# Nanobody swaps against a muconolactone isomerase domain

The site on this muconolactone isomerase domain-containing protein, from a Dehalococcoidia bacterium, posed a problem of mixed chemistry. Its largely helical surface set alanine, glycine, leucine and isoleucine among glutamates, lysines and glutamines, so a binder had to cover nonpolar ground without stranding the polar groups beside it. All structures and binding outcomes here were computed, not measured.

Target sequence: MASGASRRPYGSLPTSRPGVTGPERGVAGVLFSVRLVSRQPADLDAEAWQGVVAQQLAATKALRDEGKIKAIYRETGSGVLAIFDVTDAAEMDQILAGLPMGRYFSSVSANAIWDMGPALENA

Starting nanobody: EVQLVESGGGVVQPGGSLRLSCVASRITVSNTIMAWYRQTPGNQRDWLATIFLNGFASYADSVKGRFTVSRDNAKNTVYLQMNSLRPEDTALYYCRDISGDYWGQGTLVTVSS

This is the structural model for those sequences.
């Protein structure tokens, strides 16, 4: 009688991170590291540009209040670094394009990232 | 002066649908980011959905898949289509111009069996 012929589980690495829970979530989110740099365009005077900046700040505050921005920082001497929590890359692109500064960004990068903290605690 | 007027609220049974309207004056809804919120007594206003300048919409997890925001630029109106309503959706619903921090007066939705 075969008694426990075992499988050495190749690929028995955890498939989900411990401690990441969404109590009533529909779809797990994806984190993005987003770096944004903007400059006043030549065809807007300072007053019109201040209006765009005010709209962008209001939108940014709303995104943080909504939970779409998890953290946001000024990168000294450069621009803004924000951590977004969105459904997927398509949503990330759509939000960026739909922002008041969307057509005035001189540099945009968005990279998918994941939080290594829980994995480190279980290593 | 900017005015936002919500309408379309009412009483509906669980599982039902309602369509809310937010008519704007003195602003153009396609030139600002518009959003919907709701409030129950004793609580802060909860964000539900945002429609961005490019027409893209994002939603709170609690309503995703059930609520849809849209915009009719010819009527300068933002809509909230609410389907599969639940008793916990009972609230006063507000539209908001995010940039100007303008709010409507709200429209009451009651979901009760």
């Amino acid at each position: 009688m075969a008694s426990g012929a075992s499988r050495r589980p190749y690929g028995s690495l955890p498939t989900s991170r411990p401690g990441v829970t969404g109590p009533e979530r529909g779809v797990a989110g994806v984190l993005f590291s987003v770096r944004l740099v903007s400059r006043q365009p030549a065809d807007l005077d300072a007053e019109a540009w201040q209006g765009v900046v005010a709209q962008q700040l209001a939108a940014t505050k709303a995104l943080r209040d909504e939970g779409k921005i998890k953290a946001i920082y000024r990168e000294t001497g450069s621009g803004v670094l924000a951590i977004f929590d969105v459904t997927d890359a398509a949503e990330m692109d759509q939000i960026l394009a739909g922002l008041p500064m969307g057509r005035y960004f001189s540099s945009v990068s968005a990279n998918a990232i994941w939080d290594m903290g829980p994995a480190l605690e279980n290593a | 002066e900017v005015q936002l007027v919500e309408s379309g609220g009412g009483v509906v049974q669980p599982g039902g649908s309602l369509r809310l309207s937010c008519v704007a004056s003195r602003i153009t809804v396609s030139n600002t980011i518009m959003a919907w919120y709701r409030q129950t007594p004793g609580n802060q206003r909860d964000w539900l959905a945002t429609i961005f300048l490019n027409g893209f919409a994002s939603y709170a997890d609690s309503v995703k898949g059930r609520f849809t925001v849209s915009r009719d630029n010819a009527k300068n109106t933002v809509y909230l289509q609410m389907n599969s309503l639940r008793p916990e959706d009972t609230a006063l619903y507000y539209c908001r111009d995010i940039s100007g921090d303008y709010w409507g007066q709200g429209t009451l939705v009651t979901v009760s069996s």

Numbering ran sequentially along each chain, without an antibody scheme. Each candidate was built on the incumbent, the best design so far, and replaced it only if predicted to bind better.

## I33R/T50D

I33R/T50D was predicted to make the nanobody bind far worse. Binder Ile33 in CDR1 had rested on target Pro100, and Thr50 in CDR2 had hydrogen-bonded to target Glu66. The candidate had no reliable pose. Aspartate could have repelled Glu66, and arginine may have suited proline poorly.

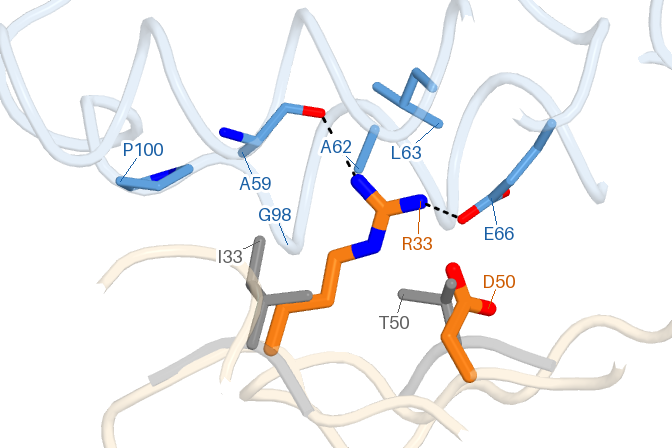
I33R/T50D near target Glu66 and Pro100, with old side chains gray, new ones orange and target residues blue. Each close-up shows one of several predicted models, with close polar atoms joined by dashes; the text goes by what most predictions agree on, which may be fewer bonds.

## L53S/F56M

The modelled interaction suffered badly with L53S/F56M. In CDR2, Leu53 had made a backbone hydrogen bond with target Gly98, while Phe56 lay against target Glu91, Gln94 and Ile95. No convincing complex emerged, perhaps because the pair gave up both hydrophobic bulk and a rigid ring.

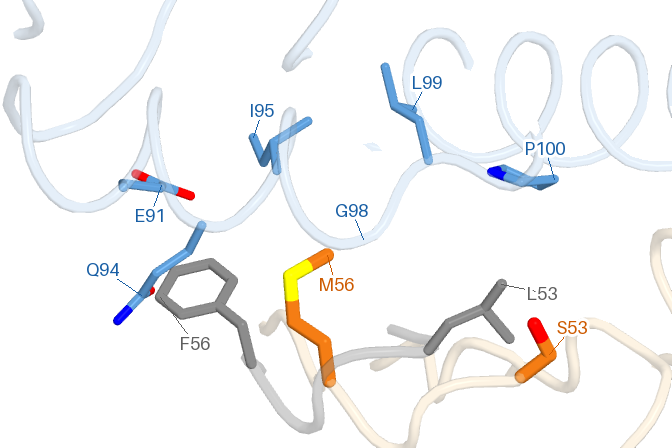
L53S/F56M near target Glu91, Gln94, Ile95 and Gly98.

## N31Q/F52D

With N31Q/F52D, predicted binding went down steeply. Asn31 in CDR1 had only grazed target Gln55, but Phe52 in CDR2 had covered target Leu63, Ile95 and Gly98. The new pose was uncertain. A carboxylate on that nonpolar patch seemed the likelier problem, since burying an unpaired charge is costly.

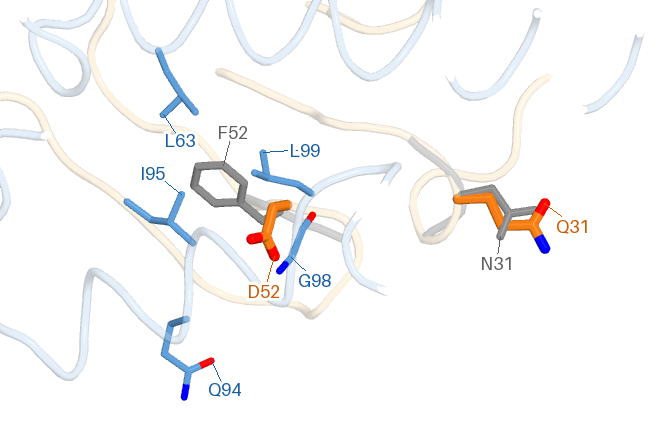
N31Q/F52D on the incumbent's pose, near target Leu63, Ile95 and Gly98.

## F52V/N54K

For F52V/N54K, the prediction was a large loss of affinity. Binder Asn54 in CDR2 had hydrogen-bonded to the backbone and side chain of target Gln94, and sat against target Ala97 and Gly98. The candidate could not be placed confidently. Lysine probably could not reproduce that short amide's bonding, and valine offered less cover than Phe52.

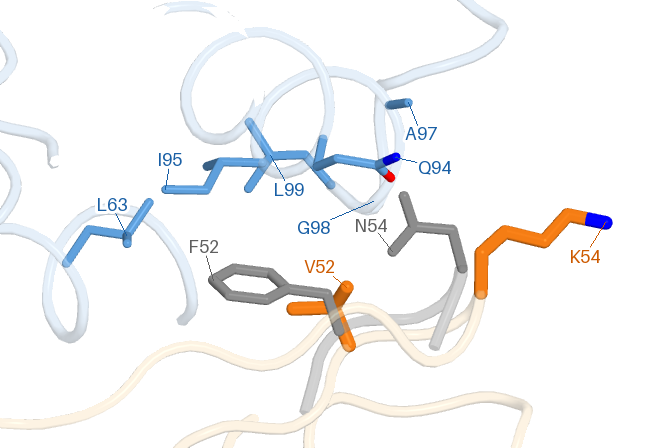
F52V/N54K on the incumbent's pose, near target Leu63, Gln94 and Ile95.

## I33L/I98F

I33L/I98F left the nanobody a weaker binder in the prediction. Binder Leu33 kept target Pro100 and added target Ala59, while Phe98 in CDR3 touched target Ala62 just as isoleucine had. Binder Arg96, however, now lay near target Lys61. Repulsion between these positive charges may have outweighed the added packing.

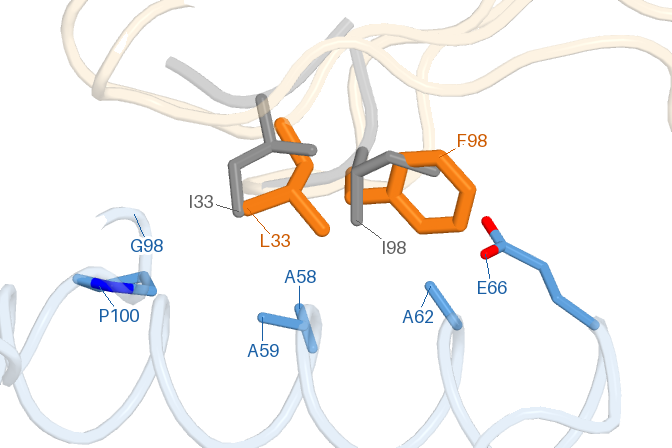
I33L/I98F near target Ala59, Ala62 and Pro100.

## F52Y/F56S

F52Y/F56S was expected to make the nanobody bind worse. Binder Tyr52 preserved the contacts with target Leu63, Ile95 and Gly98, but Ser56 reached only target Gln94. Binder Asn54 lost its hydrogen bonds to Gln94, although binder Ser58 gained one to target Glu91. The Phe56 ring may have both covered the helix and steadied its neighbour.

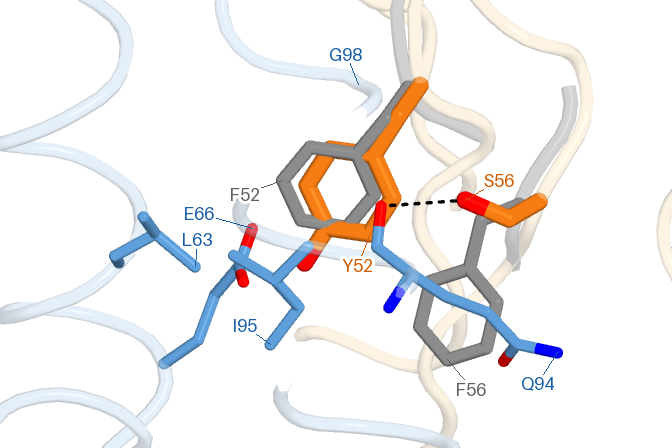
F52Y/F56S near target Leu63, Gln94 and Ile95, with the old binder laid onto the new pose.

## L53I/N54I

The computed interaction suffered heavily with L53I/N54I, and no dependable pose remained. Isoleucine's side chain could not replace the hydrogen bonds from binder Asn54 to target Gln94. Adjacent beta-branched residues may also have strained the loop where it met the backbone of target Gly98.

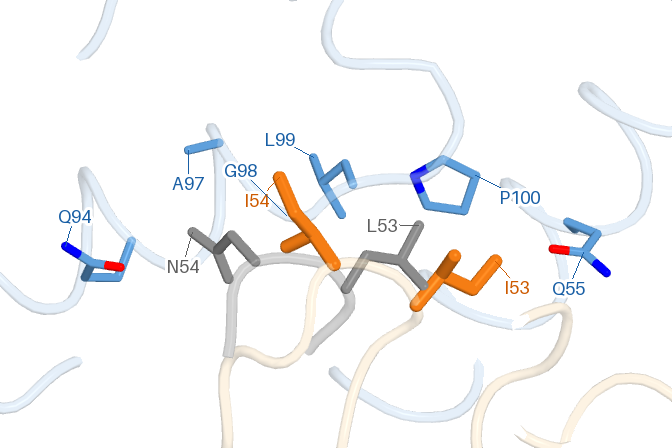
L53I/N54I near target Gln94, Ala97 and Gly98.

## Y59F/S99G

With Y59F/S99G, predicted binding went up, and the candidate became the incumbent. Binder Tyr59 in CDR2 had brushed target Lys68, whereas phenylalanine made no lasting contact. In CDR3, Ser99 had leaned on target Gln55, while glycine only skimmed target Gln55 and Ala58. These lighter contacts did not explain the gain, though glycine may have let the loop settle more comfortably.

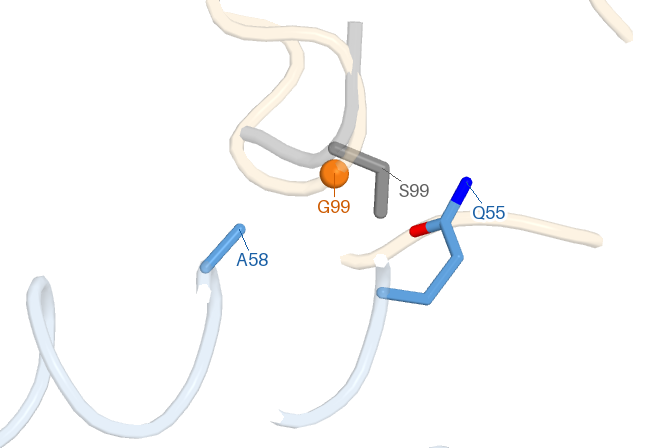
S99G near target Gln55 and Ala58.

## N54S/F56P

The predicted outcome of N54S/F56P was a severe loss of affinity. Binder Asn54 and Phe56 had together held the target helix around Gln94, and the candidate found no clear placement. Serine may have been too short for the same hydrogen bonds, while proline removed the aromatic ring and constrained the backbone.

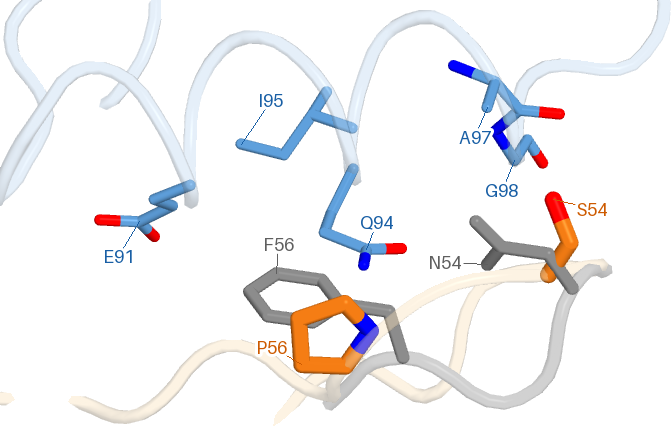
N54S/F56P on the incumbent's pose, near target Glu91, Gln94 and Ile95.

## F52W/L53V

F52W/L53V left a much weaker predicted binder, with no trustworthy pose. In the incumbent, binder Leu53 lay against target Gly98 and Pro100, next to the patch under Phe52. Both swaps stayed hydrophobic, which suggested that shape mattered: tryptophan may have been too large, or valine too short.

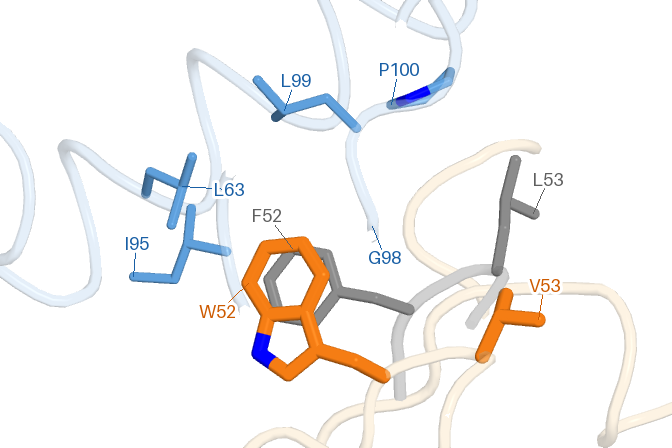
F52W/L53V near target Leu63, Ile95, Gly98 and Pro100.

## L53Y/S58D

L53Y/S58D made the nanobody bind far worse in the model. Binder Tyr53 kept the backbone bond to target Gly98 and the contact with Pro100, and added a hydrogen bond to target Gln55. In CDR2, Ser58 had lightly touched target Lys68 and Glu91; aspartate formed a salt bridge with the lysine but sat near the glutamate's like charge.

The pose shifted, bringing binder Asp61 against target Arg25 and breaking the hydrogen bond from binder Lys64 to target Thr87. The new polar bonds apparently did not make up for the repulsion and displacement.

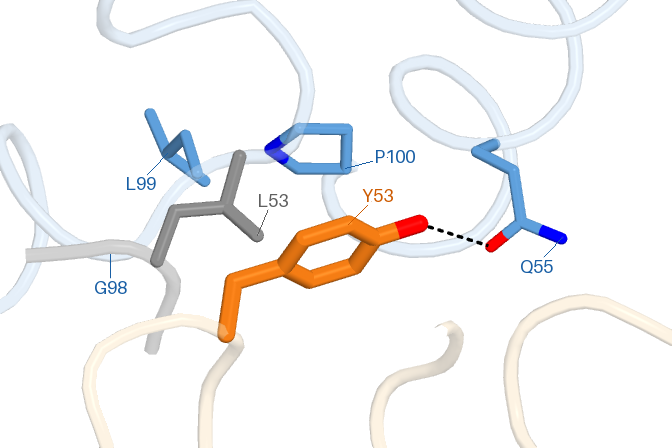
L53Y near target Gln55, Gly98 and Pro100.

## F59Y/I98D

The predicted interaction benefited from F59Y/I98D, which became the incumbent and kept Gly99. The restored binder Tyr59 made no steady contact. Binder Ile98 had touched target Ala58 and Ala62; aspartate kept Ala62 and gained a backbone-to-backbone hydrogen bond with target Ala59, despite lying near the like charge of target Glu66.

Elsewhere, binder Asn31 gained a backbone hydrogen bond to target Gln55, binder Ile33 reached target Leu99, and framework Tyr37 hydrogen-bonded to Glu66. The bond from binder Lys64 to target Thr87 was lost. Better seating of the whole face plausibly explained the gain, although neither swap was tested alone.

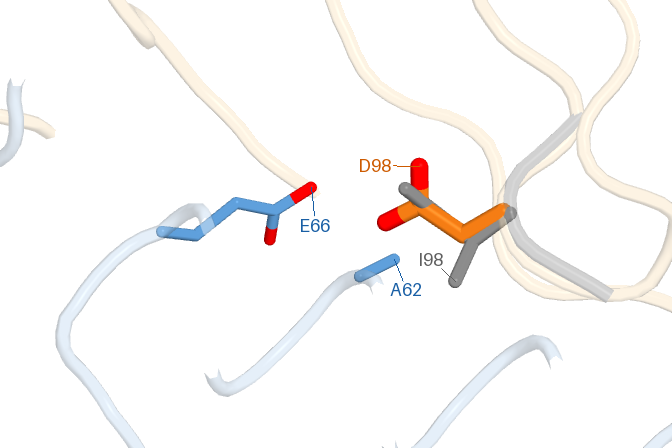
I98D near target Ala62 and Glu66, with the old binder laid onto the new pose.

## N54S/G99S

With N54S/G99S, computed binding went down sharply and the pose became unreliable. Serine again replaced the binder amide that held target Gln94. Binder Gly99 had skimmed target Ala54, Gln55, Ala58 and Ala59. Since Ser99 had been compatible with the starting pose, losing Asn54 seemed the likelier cause.

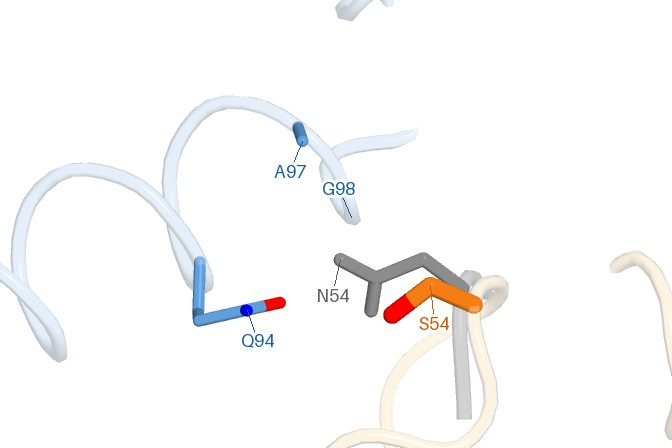
N54S on the incumbent's pose, near target Gln94, Ala97 and Gly98.

## F52M/L53Y

For F52M/L53Y, a large loss of affinity was predicted, with no settled complex. Binder Leu53 had by now been fitting against target Gly98, Leu99 and Pro100. Tyrosine may have disturbed that fit, while flexible methionine may have covered target Leu63 and Ile95 less well than Phe52.

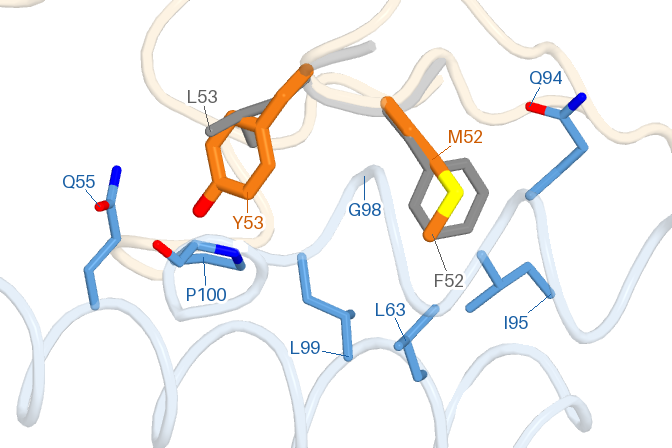
F52M/L53Y on the incumbent's pose, near target Leu63, Ile95, Leu99 and Pro100.

## L53Y/N54I

L53Y/N54I left the nanobody a far weaker binder by prediction, and its placement was uncertain. Binder Tyr53 had kept the backbone bond to target Gly98 in an earlier candidate. Here it came with the loss of the Asn54 amide that bonded to target Gln94, which probably unsettled the loop further.

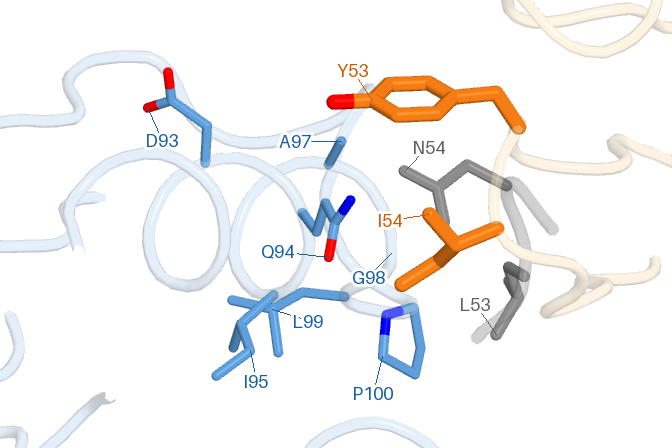
L53Y/N54I near target Gln94, Gly98 and Pro100.

## F52N/F56T

F52N/F56T was predicted to make the nanobody bind much worse, with no credible pose. Both binder phenylalanines had touched target Ile95. Smaller polar side chains presumably left it and target Leu63 poorly covered.

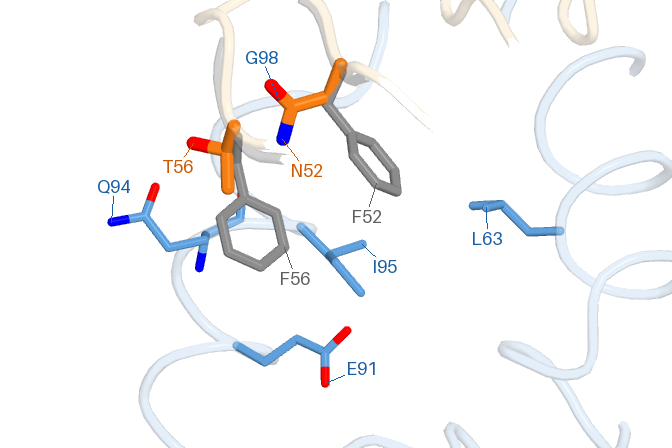
F52N/F56T on the incumbent's pose, near target Leu63, Glu91 and Ile95.

## L53I/S58D

The modelled interaction suffered greatly with L53I/S58D, which gave no well-defined complex. In this incumbent, binder Ser58 hydrogen-bonded to both target Lys68 and Glu91. A hydroxyl can donate and accept, whereas aspartate would suit only the lysine. Binder Ile53 may also have fitted the target's Gly98 to Pro100 stretch less well.

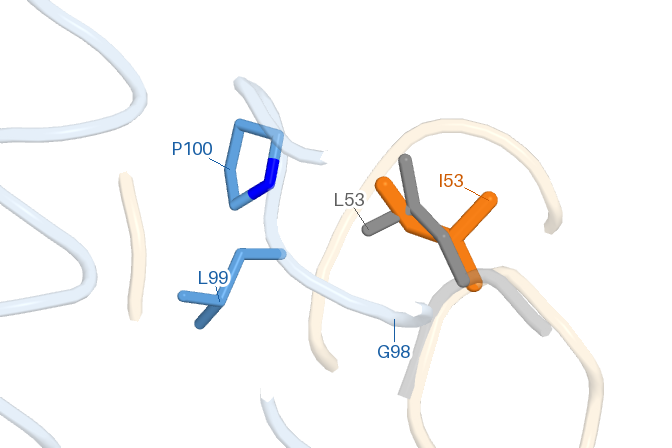
L53I on the incumbent's pose, near target Gly98, Leu99 and Pro100.

## F52L/L53I

With F52L/L53I, predicted binding went down. Binder Leu52 kept target Ile95 and Gly98 but no longer reached Leu63. Binder Ile53 retained the backbone bond to Gly98 and its contacts with Gly98 and Pro100, but both it and binder Ile33 lost target Leu99. These conservative swaps seemed to preserve the pose while thinning its hydrophobic packing.

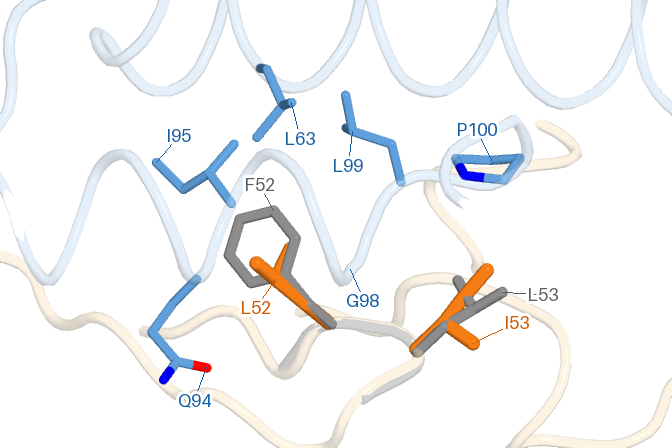
F52L/L53I near target Leu63, Ile95, Gly98 and Leu99.

## T50L/F56M

The predicted outcome of T50L/F56M was a major loss of affinity, without a secure pose. Leucine lacked the hydroxyl through which binder Thr50 bonded to target Glu66, and methionine replaced the ring lying along target Glu91, Gln94 and Ile95. Either change could have been responsible.

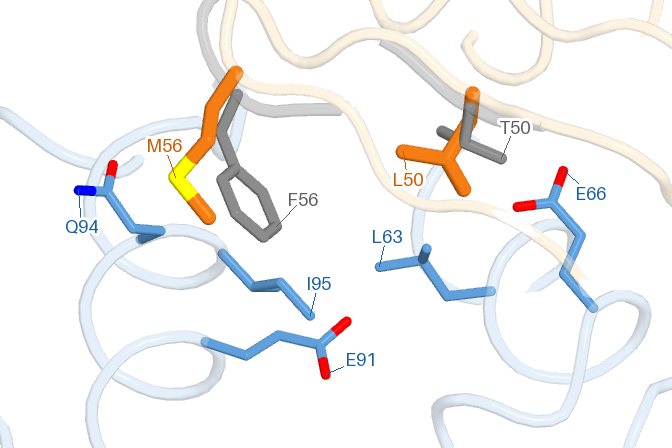
T50L/F56M on the incumbent's pose, near target Glu66, Glu91 and Ile95.

## The resulting design

The best design was the incumbent produced by F59Y/I98D. With position 59 back to tyrosine, it differed from the start only by I98D/S99G. It was predicted to bind far better than the starting nanobody, with a confidently modelled interface.

Final sequence: EVQLVESGGGVVQPGGSLRLSCVASRITVSNTIMAWYRQTPGNQRDWLATIFLNGFASYADSVKGRFTVSRDNAKNTVYLQMNSLRPEDTALYYCRDDGGDYWGQGTLVTVSS

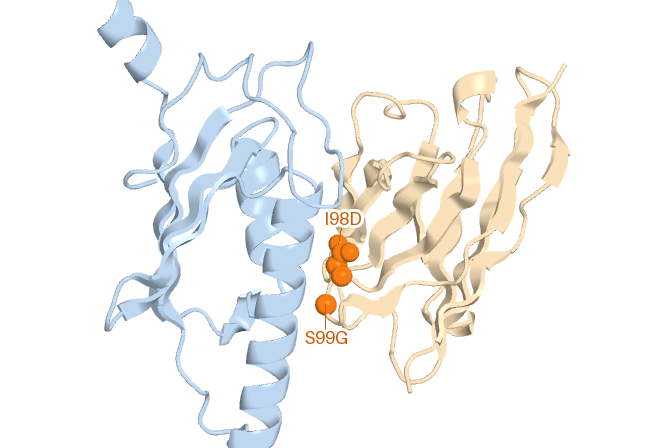
The final complex, with the target pale blue, the binder pale orange and side chains that differ from the start as orange spheres.

## What the predictions favored

The predictions favored keeping the core of CDR2: Phe52 over target Leu63 and Ile95, Leu53 along target Gly98 to Pro100, the Asn54 amide at target Gln94, and Phe56 along the same helix. Binder Ile33 added nonpolar cover at target Leu99 and Pro100. Acidic target residues were met by hydroxyls, with binder Tyr37 and Thr50 at Glu66, and binder Ser58 between Glu91 and Lys68.

In CDR3, the predictions favored Asp98 and Gly99 against the alanine-rich helix, with a backbone bond to target Ala59. In that arrangement, binder Arg96 formed a salt bridge with target Asp65, and binder Asp101 with target Lys61.

Because swaps came in pairs, individual effects remained inferences. The pattern argued against resizing binder residues 52, 53 and 56, losing the amide at 54, or replacing the hydroxyls at 50 and 58, especially with aspartate. Every candidate that changed position 52, 53, 54 or 56 was predicted to bind worse, even when the replacement was chemically similar.